# A nanobody against a DUF4312 family protein

We start with a nanobody modelled against a DUF4312 family protein from Clostridiaceae, or possibly one domain of it.

Target: MNEELLKEKTLSLTISSEGKTMEELYNSILLKLRKEVYAKAGGYLIQMVPLSFVVKDYHTEEKIEKFLLLFLPKKRVKYFLTAEITVKVKILNSIR

Starting nanobody: QVQLAESGGGLVQAGGSLRLSCAASGRTSSIFLMGWFRQAPGKERDFVAGIFWSGSFTYYADSVKGRFTITRDNYKNTLYLQMDSLKPEDTAVYYCKGWDLGSLAPPFSSVWGQGTLVTVSS

Co-folded model of the target and the binder:
Amino acid sequence: MNEELLKEKTLSLTISSEGKTMEELYNSILLKLRKEVYAKAGGYLIQMVPLSFVVKDYHTEEKIEKFLLLFLPKKRVKYFLTAEITVKVKILNSIR
Amino acid sequence: QVQLAESGGGLVQAGGSLRLSCAASGRTSSIFLMGWFRQAPGKERDFVAGIFWSGSFTYYADSVKGRFTITRDNYKNTLYLQMDSLKPEDTAVYYCKGWDLGSLAPPFSSVWGQGTLVTVSS
């Protein structure tokens, strides 16, 4: 197949993200990954397939909220993930 | 364009075990992450367990750690949740969720299954 305007690239990206829940963390990783790929693709992205996912760092932080009138213990957890993600992309180059 | 279908729910006594399945169909090659969530009556939907597609990284909610095991069979395109030492507080509708890198532009990058009910009696 001769597709002069269609390119395939393999990109490795380090993505760091956070969220108040694991769902938010996953959503944020996906959004950041897409944003980074668009920035580096140099064309119109038509396909993205994951090749690898390597965790570089994972941790949580806890926060204690203060209450002036009530003595209610309140624990908030925030999740952090840094991963090296490799994707294969198909890009259409003629779109400005 | 990816569909998820859960199965394996049912009624079980406390201390018992169940294995949930989530069959993925359609264009599954671009699925990035998969996970299990649950919603008890009158409660918010809670994360249970997650697995990244190509790594060995799994994560469990504290309430199920040591009792539940998430696995993925890439040959069958199926996600599993082995639930052991079940407690009445595990009673909920269990949902499978997938994040698909090849789907439509945000925010519709993920898909939910329809859910399977797990009831744990004392």
């Amino acid at each position: 197949m001769n597709e002069e305007l269609l390119k395939e690239k393999t990109l490795s990206l380090t993505i760091s993200s956070e969220g108040k829940t694991m769902e938010e963390l996953y959503n944020s990783i996906l959004l950041k990954l897409r944003k980074e790929v668009y920035a580096k693709a140099g064309g119109y992205l038509i396909q993205m397939v994951p090749l690898s996912f390597v965790v570089k760092d994972y941790h949580t932080e806890e926060k204690i909220e203060k209450f002036l009138l009530l003595f209610l213990p309140k624990k908030r957890v925030k999740y952090f993930l840094t991963a090296e993600i490799t994707v294969k992309v198909k890009i259409l180059n003629s779109i400005r | 364009q990816v569909q998820l279908a859960e199965s394996g729910g049912g009624l079980v006594q406390a201390g018992g075990s169940l294995r949930l399945s989530c069959a993925a169909s359609g264009r599954t090659s671009s699925i990035f992450l998969m996970g299990w969530f649950r919603q008890a009556p009158g409660k918010e939907r809670d994360f249970v367990a997650g697995i990244f597609w190509s790594g060995s990284f799994t994560y469990y909610a504290d309430s199920v750690k040591g009792r539940f095991t998430i696995t993925r069979d890439n040959y069958k395109n199926t996600l599993y949740l082995q639930m052991d030492s079940l407690k009445p507080e595990d009673t909920a509708v269990y949902y499978c969720k997938g994040w698909d890198l090849g789907s439509l532009a945000p925010p519709f990058s993920s898909v939910w299954g329809q859910g399977t009910l797990v009831t744990v009696s004392s």

Numbering runs sequentially along each chain, without an antibody scheme. Every structure and binding effect here is a computed estimate, and none has been tested in the laboratory.

The nanobody covers a largely hydrophobic surface where helix meets sheet. Its CDR1 residue F32 rests against target P50, F53 and I85, while CDR2 follows the strands. In CDR3, K97 forms a salt bridge with target E23, W99 lies between target Y26 and L30, and the backbone hydrogen-bonds to target R34.

Each trial modifies the baseline, our best design so far, and only a predicted improvement replaces it.

## CDR2 and its neighbours

The first trial makes four replacements: L to W at position 33, W to F at 53, Y to I at 59 and L to N at 101. For this variant, predicted affinity stays level with the baseline. Binder W33 adds a hydrogen bond to target Y26, but the shorter, polar N101 keeps only target L30 from its hydrophobic patch. Gains and losses may cancel.

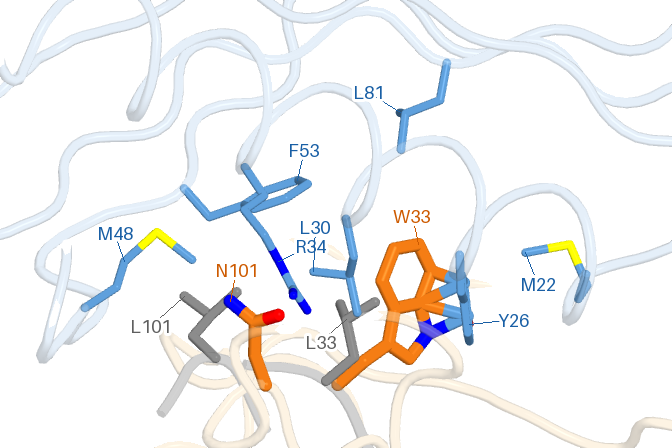
L to N at 101 and L to W at 33 near target Y26, L30 and M48, with old side chains gray, new ones orange and target residues blue. Here and below, any dashes link polar atoms that lie close in one sampled model; the text counts only contacts that most of the models share.

Next come G to Y at position 50 and F to R at 52. The variant probably binds worse, according to the prediction. It finds no reliable pose, so we cannot read its contacts. Plausibly, tyrosine crowds the space that glycine leaves beside target Y26, or arginine's charge sits badly among target Y26, F53 and L81.

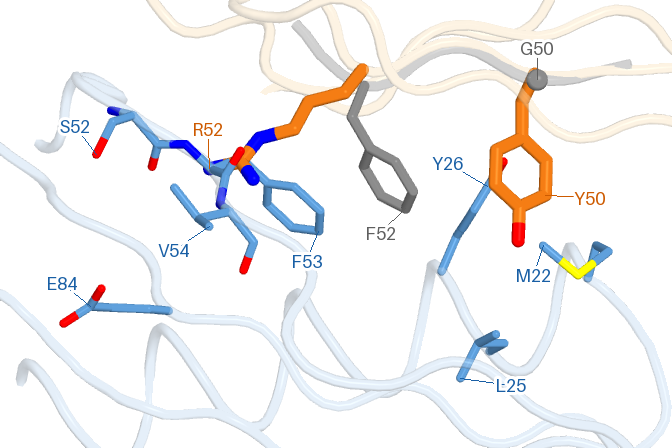
F to R at 52 and G to Y at 50, laid onto the earlier pose near target Y26 and F53.

Introducing F to L at position 52 and Y to F at 59 keeps the predicted affinity. Binder L52 retains target F53 but loses Y26 and L81, and binder F59 lets go of target M22 and Y58. Those particular contacts appear dispensable here.

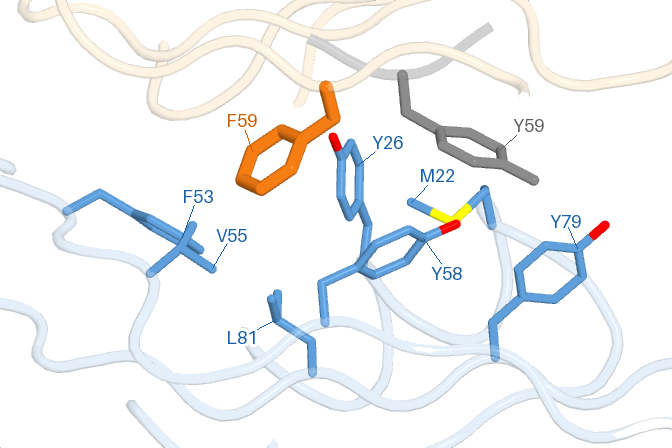
Y to F at 59, with target M22, Y26 and Y58.

With S to T at position 29, in CDR1, the binder is expected to bind just as tightly. Either side chain only grazes target V49 and P50, so the extra methyl group has little to work with.

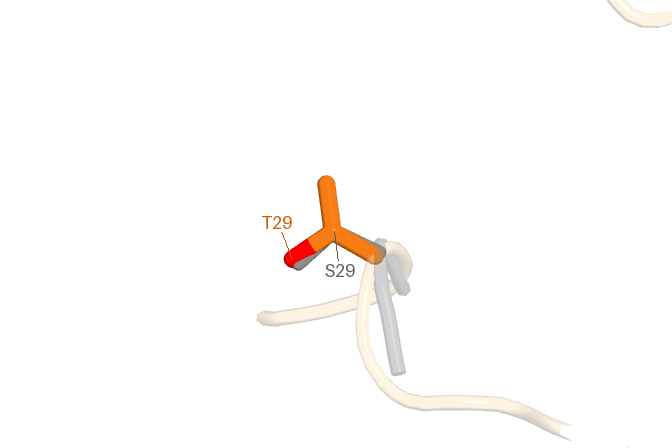
S to T at 29, with no target residue near enough to draw.

For F to I at position 52 with Y to L at 59, predicted affinity again stays level. Binder I52 holds on to target F53 alone, and L59 preserves the contacts with target M22 and Y58. Neither position seems to require a ring.

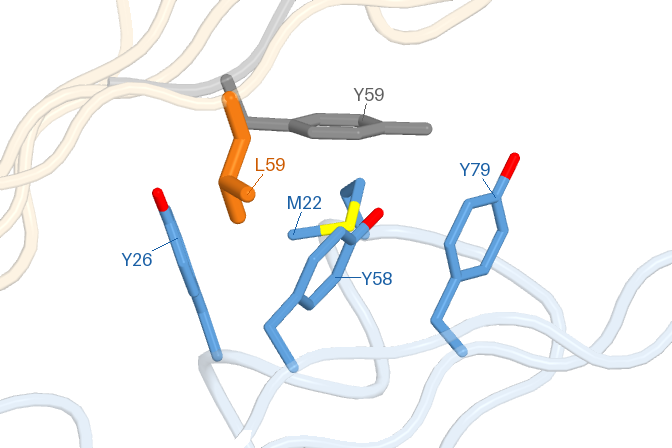
Y to L at 59, with target M22, Y58 and Y79.

## Position 59 and the CDR3 loop

Now we take Y to Q at position 59 and S to G at 109. This variant probably binds far better, by the model's estimate. Binder Q59 still lies against target M22 and Y58, and its amide adds a hydrogen bond to Y58. Binder F57 also reaches target L81, while G109 merely brushes target L30 and R34. Both replacements enter the baseline.

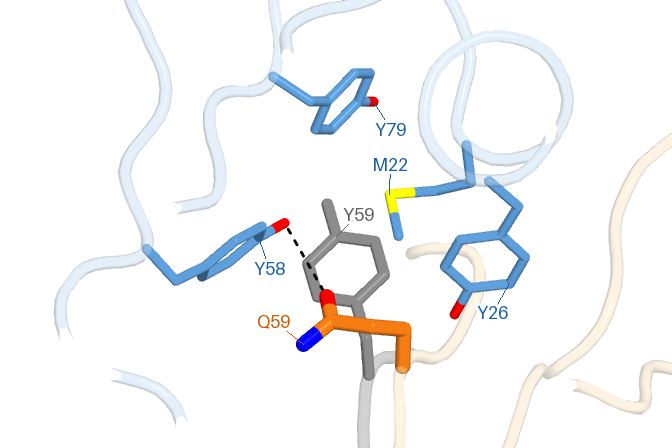
Y to Q at 59, with target M22, Y26 and Y58.

Introducing G to S at position 109, a reversal, preserves the predicted affinity. Serine is as peripheral as glycine, just skimming target L30. That points to binder Q59 as the source of the previous gain. The baseline keeps G109.

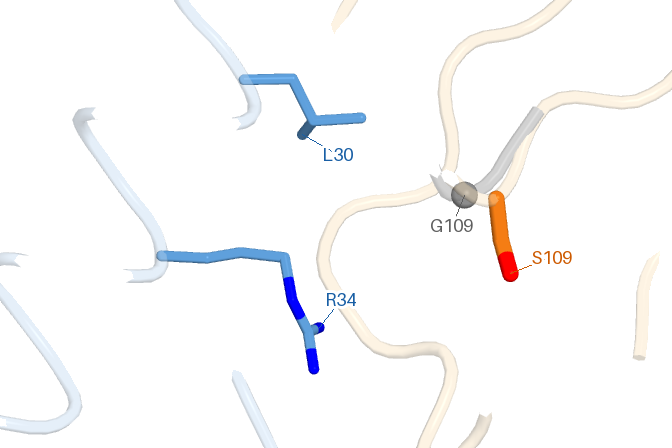
G to S at 109, with target L30 and R34.

With D to W at position 100 and L to E at 104, the binder is expected to bind less tightly. Neither new residue settles against the target, and the backbone hydrogen bonds from binder positions 100 and 101 to target R34 disappear. The loop may have lost the shape that presents its backbone to that arginine.

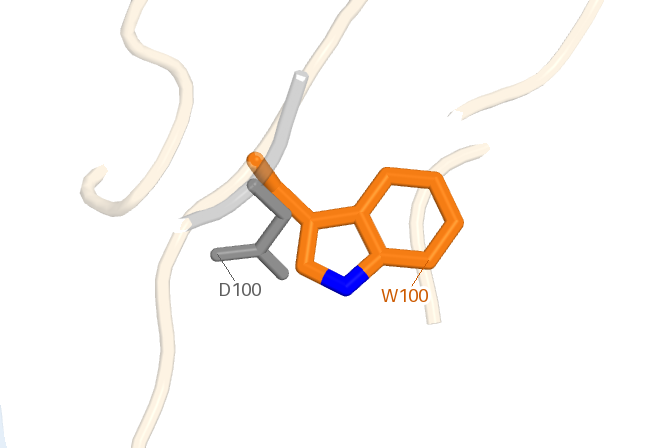
D to W at 100, with no target residue near enough to draw.

For L to I at position 101 with L to D at 104, predicted affinity holds level. Binder I101 preserves leucine's contacts with target L30, L33 and M48, along with the backbone bond to R34. Binder position 104 remains marginal, and evidently can tolerate an acid.

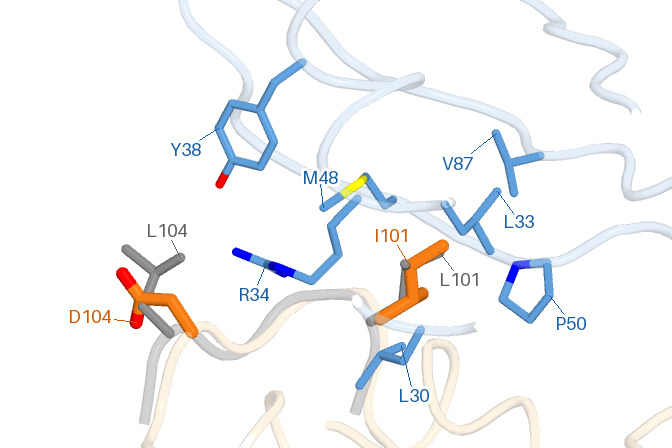
L to I at 101 and L to D at 104, with target L30, L33, R34 and M48.

The variant with S to D at position 29 and G to D at 102 is predicted to bind about equally well. Binder D29 stays on the fringe, while D102 meets target Q47 and hydrogen-bonds to the backbone of target M48. That bond may only repay the cost of taking a carboxylate away from water.

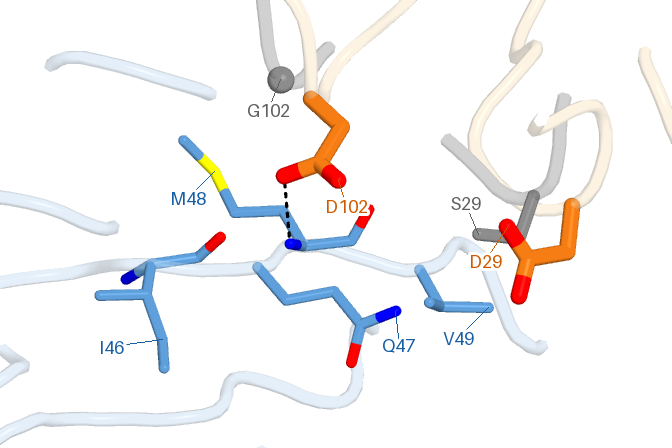
S to D at 29 and G to D at 102, with target Q47, M48 and V49.

## Across the helix and sheet

Introducing F to L at position 32, I to D at 51, L to Y at 101 and S to T at 103 lowers the predicted affinity. Binder L32 trades target I29 and F53 for L30, and binder Y101 hydrogen-bonds to the backbone of target L30 and R34. However, binder T103 loses serine's backbone bond to R34, and D51 makes no lasting contact. Position 51 usually faces a nanobody's core, where a charge could be disruptive, but we cannot single out a cause.

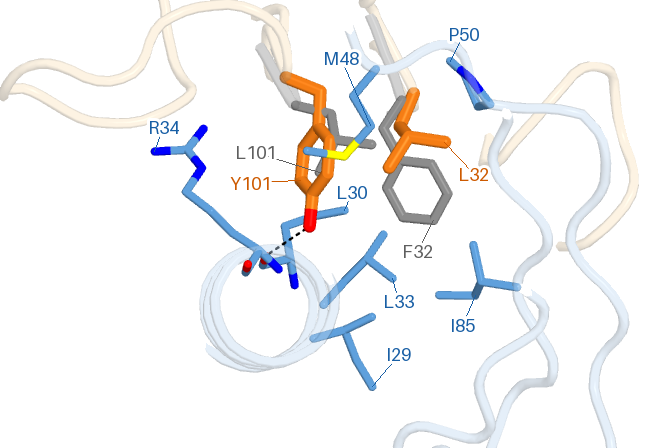
L to Y at 101 and F to L at 32, with target L30, L33, R34 and P50.

With S to D at position 29, Q to Y at 59, L to I at 101 and G to S at 109, the binder is expected to bind far less tightly. Binder I101 loses target L33 and the backbone bond to R34, and binder F57 loses target L81. The replacements at 29, 101 and 109 have each been tolerated before, so suspicion falls on removing Q59. Yet tyrosine also hydrogen-bonds to target Y58 here, so that bond alone cannot explain glutamine's advantage.

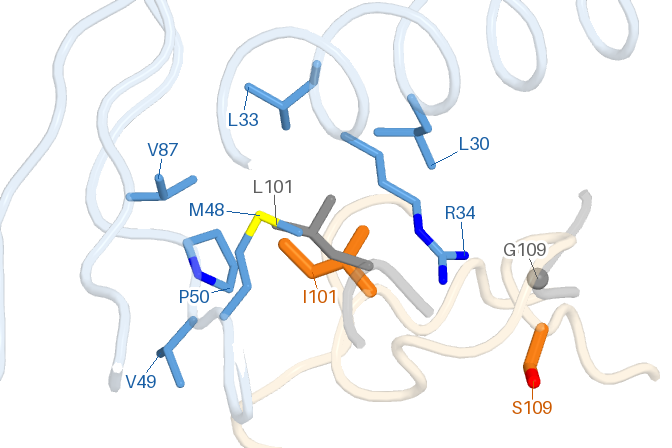
L to I at 101 and G to S at 109, with target L30, L33, R34 and M48.

The next trial combines K to R at position 97, D to T at 100, G to L at 102 and G to K at 109. Predicted affinity falls relative to the baseline. Binder R97 maintains the salt bridge to target E23, while L102 and K109 find little or nothing to hold. As in the other replacement of binder D100, the backbone bonds from positions 100 and 101 to target R34 vanish, suggesting that aspartate helps organize this loop.

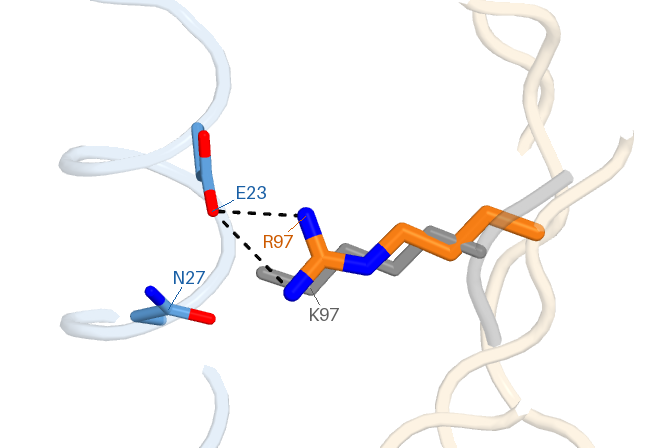
K to R at 97, with target E23 and N27.

With F to L at position 57 and S to R at 103, the variant probably binds worse, the model suggests. Binder R103 keeps the backbone bond to target R34, though it brings like charges close. Binder L57 retains target V55 and gains F53, but gives up Y58 and L81. The smaller side chain may cover this stretch of sheet less well.

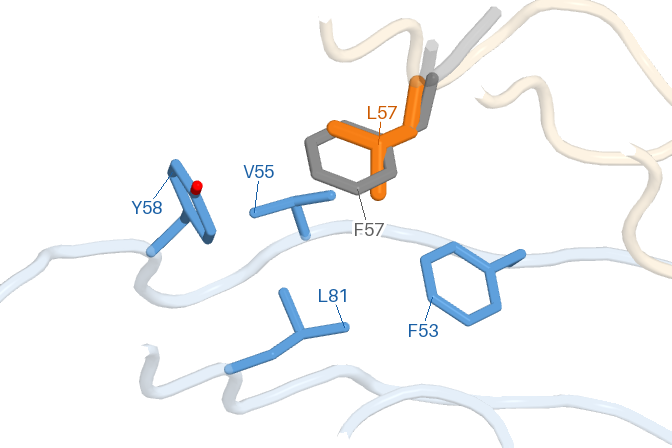
F to L at 57, with target F53, V55, Y58 and L81.

Introducing F to L at position 32 on its own raises the predicted affinity. Binder L32 keeps target P50 and F53 and exchanges I29 for L30 and L33, while binder L101 now reaches target V87. A branched side chain seems to fit between helix and sheet better than a flat ring, a benefit that its earlier companions presumably masked. L32 joins the baseline.

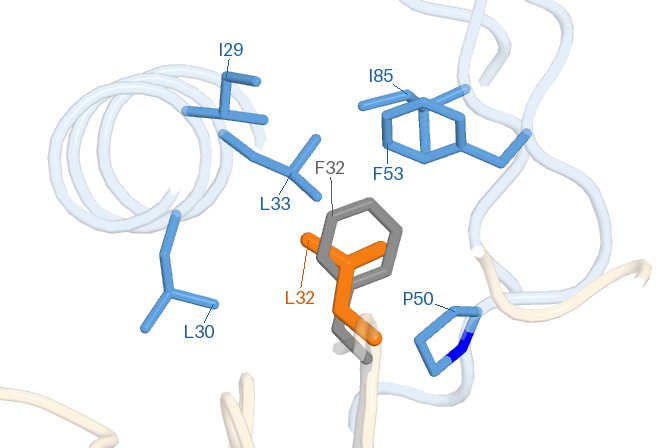
F to L at 32, with target I29, L30, L33, P50 and F53.

With F to I at position 52, T to P at 58, K to R at 97 and S to G at 103, the binder is expected to bind more tightly. Binder R97 lies against target E23, keeps the salt bridge and adds a hydrogen bond to N27. Binder G103 restores a backbone bond to target R34. Binder I52 retains only target F53, but F57 regains target L81. Binder P58 makes no stable contact and might stiffen CDR2. The credit cannot be divided, and all four enter the baseline.

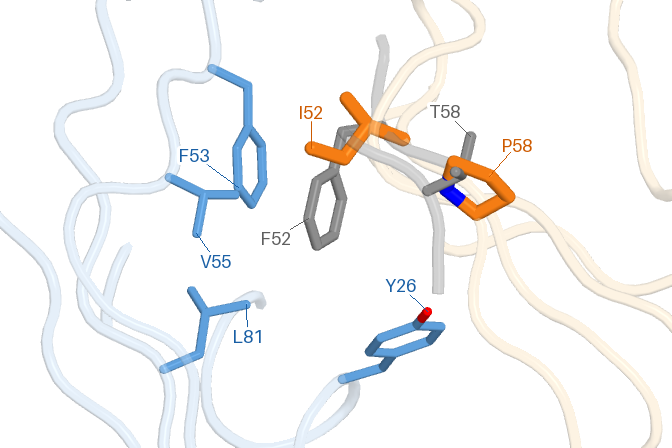
F to I at 52 and T to P at 58, with target Y26, F53, V55 and L81.

For I to F at position 31 with L to F at 101, predicted affinity falls. Binder position 31 only grazes target P50 either way. Binder F101 keeps leucine's contacts and adds target V37 and P50, so the contacts do not explain the loss, though crowding is possible.

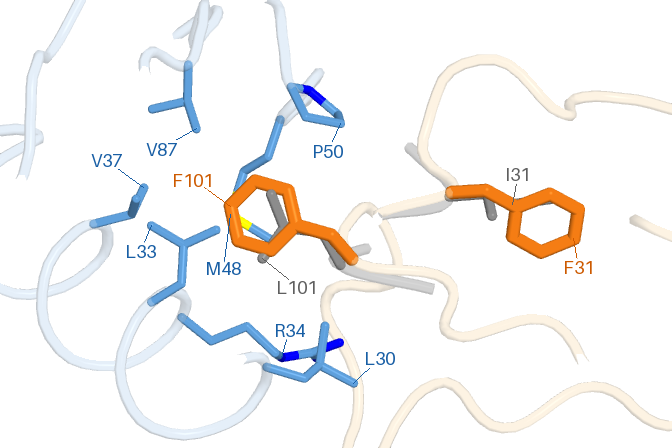
L to F at 101 and I to F at 31, with target L30, L33, V37 and P50.

The variant with S to D at position 29, I to F at 52, F to Y at 57 and G to S at 103 is predicted to bind worse. Binder D29 hydrogen-bonds to target Q47, and binder F52 recovers target Y26, V55 and L81. But binder Y57 loses L81, and S103 loses the backbone bond to target R34. Those losses may outweigh the additions.

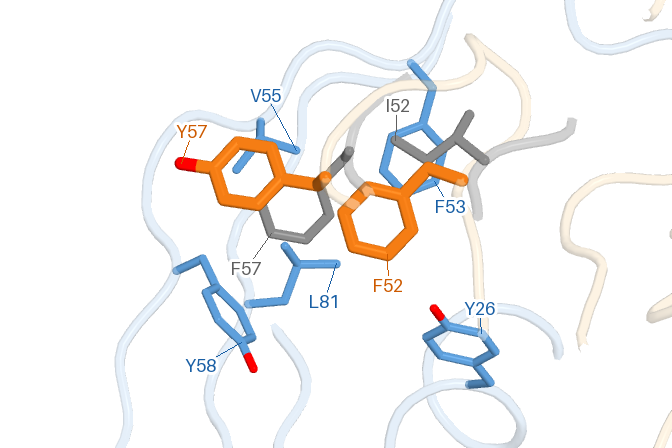
I to F at 52 and F to Y at 57, with target Y26, F53, V55 and L81.

## The whole interface

The best design carries binder L32, I52, P58, Q59, R97, G103 and G109. Its modelled interface is confident, and it is predicted to bind far better than the starting nanobody.

Final nanobody: QVQLAESGGGLVQAGGSLRLSCAASGRTSSILLMGWFRQAPGKERDFVAGIIWSGSFPQYADSVKGRFTITRDNYKNTLYLQMDSLKPEDTAVYYCRGWDLGGLAPPFGSVWGQGTLVTVSS

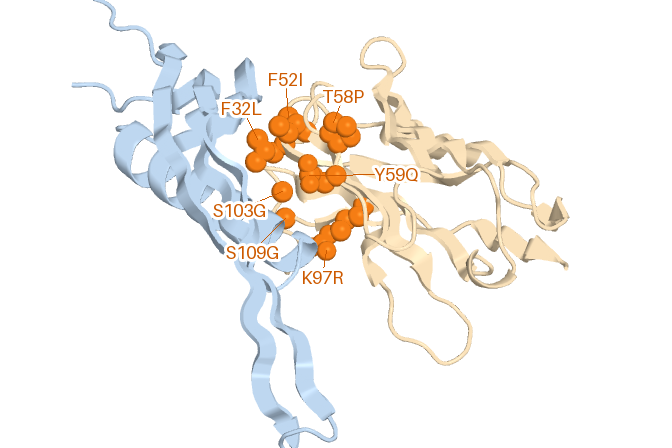
The final complex, with the target pale blue, the binder pale orange and side chains that differ from the start as orange spheres.

So what does this target want? The predictions most clearly favor glutamine at binder position 59, beside target M22 and Y58, and leucine at 32, between helix and sheet. They support an aliphatic side chain at binder 101 against target L30, L33 and M48, a hydrophobic one at 52 against target F53, and phenylalanine at 57 across target V55, Y58 and L81.

Along the helix, the favored design places a positive charge at binder 97, opposite target E23, and keeps W99 against target Y26 and L30, although W99 is never varied. It also offers CDR3 backbone to target R34, with binder D100 and G103 in place.

The predictions caution against replacing binder D100 or F57, against rings at 101, and against bulk at 50 or charge at 51 and 52, though each warning comes from combined replacements. Binder positions 29, 104 and 109 offer little leverage. Throughout, the predictions favor a good fit over simply touching more of the target.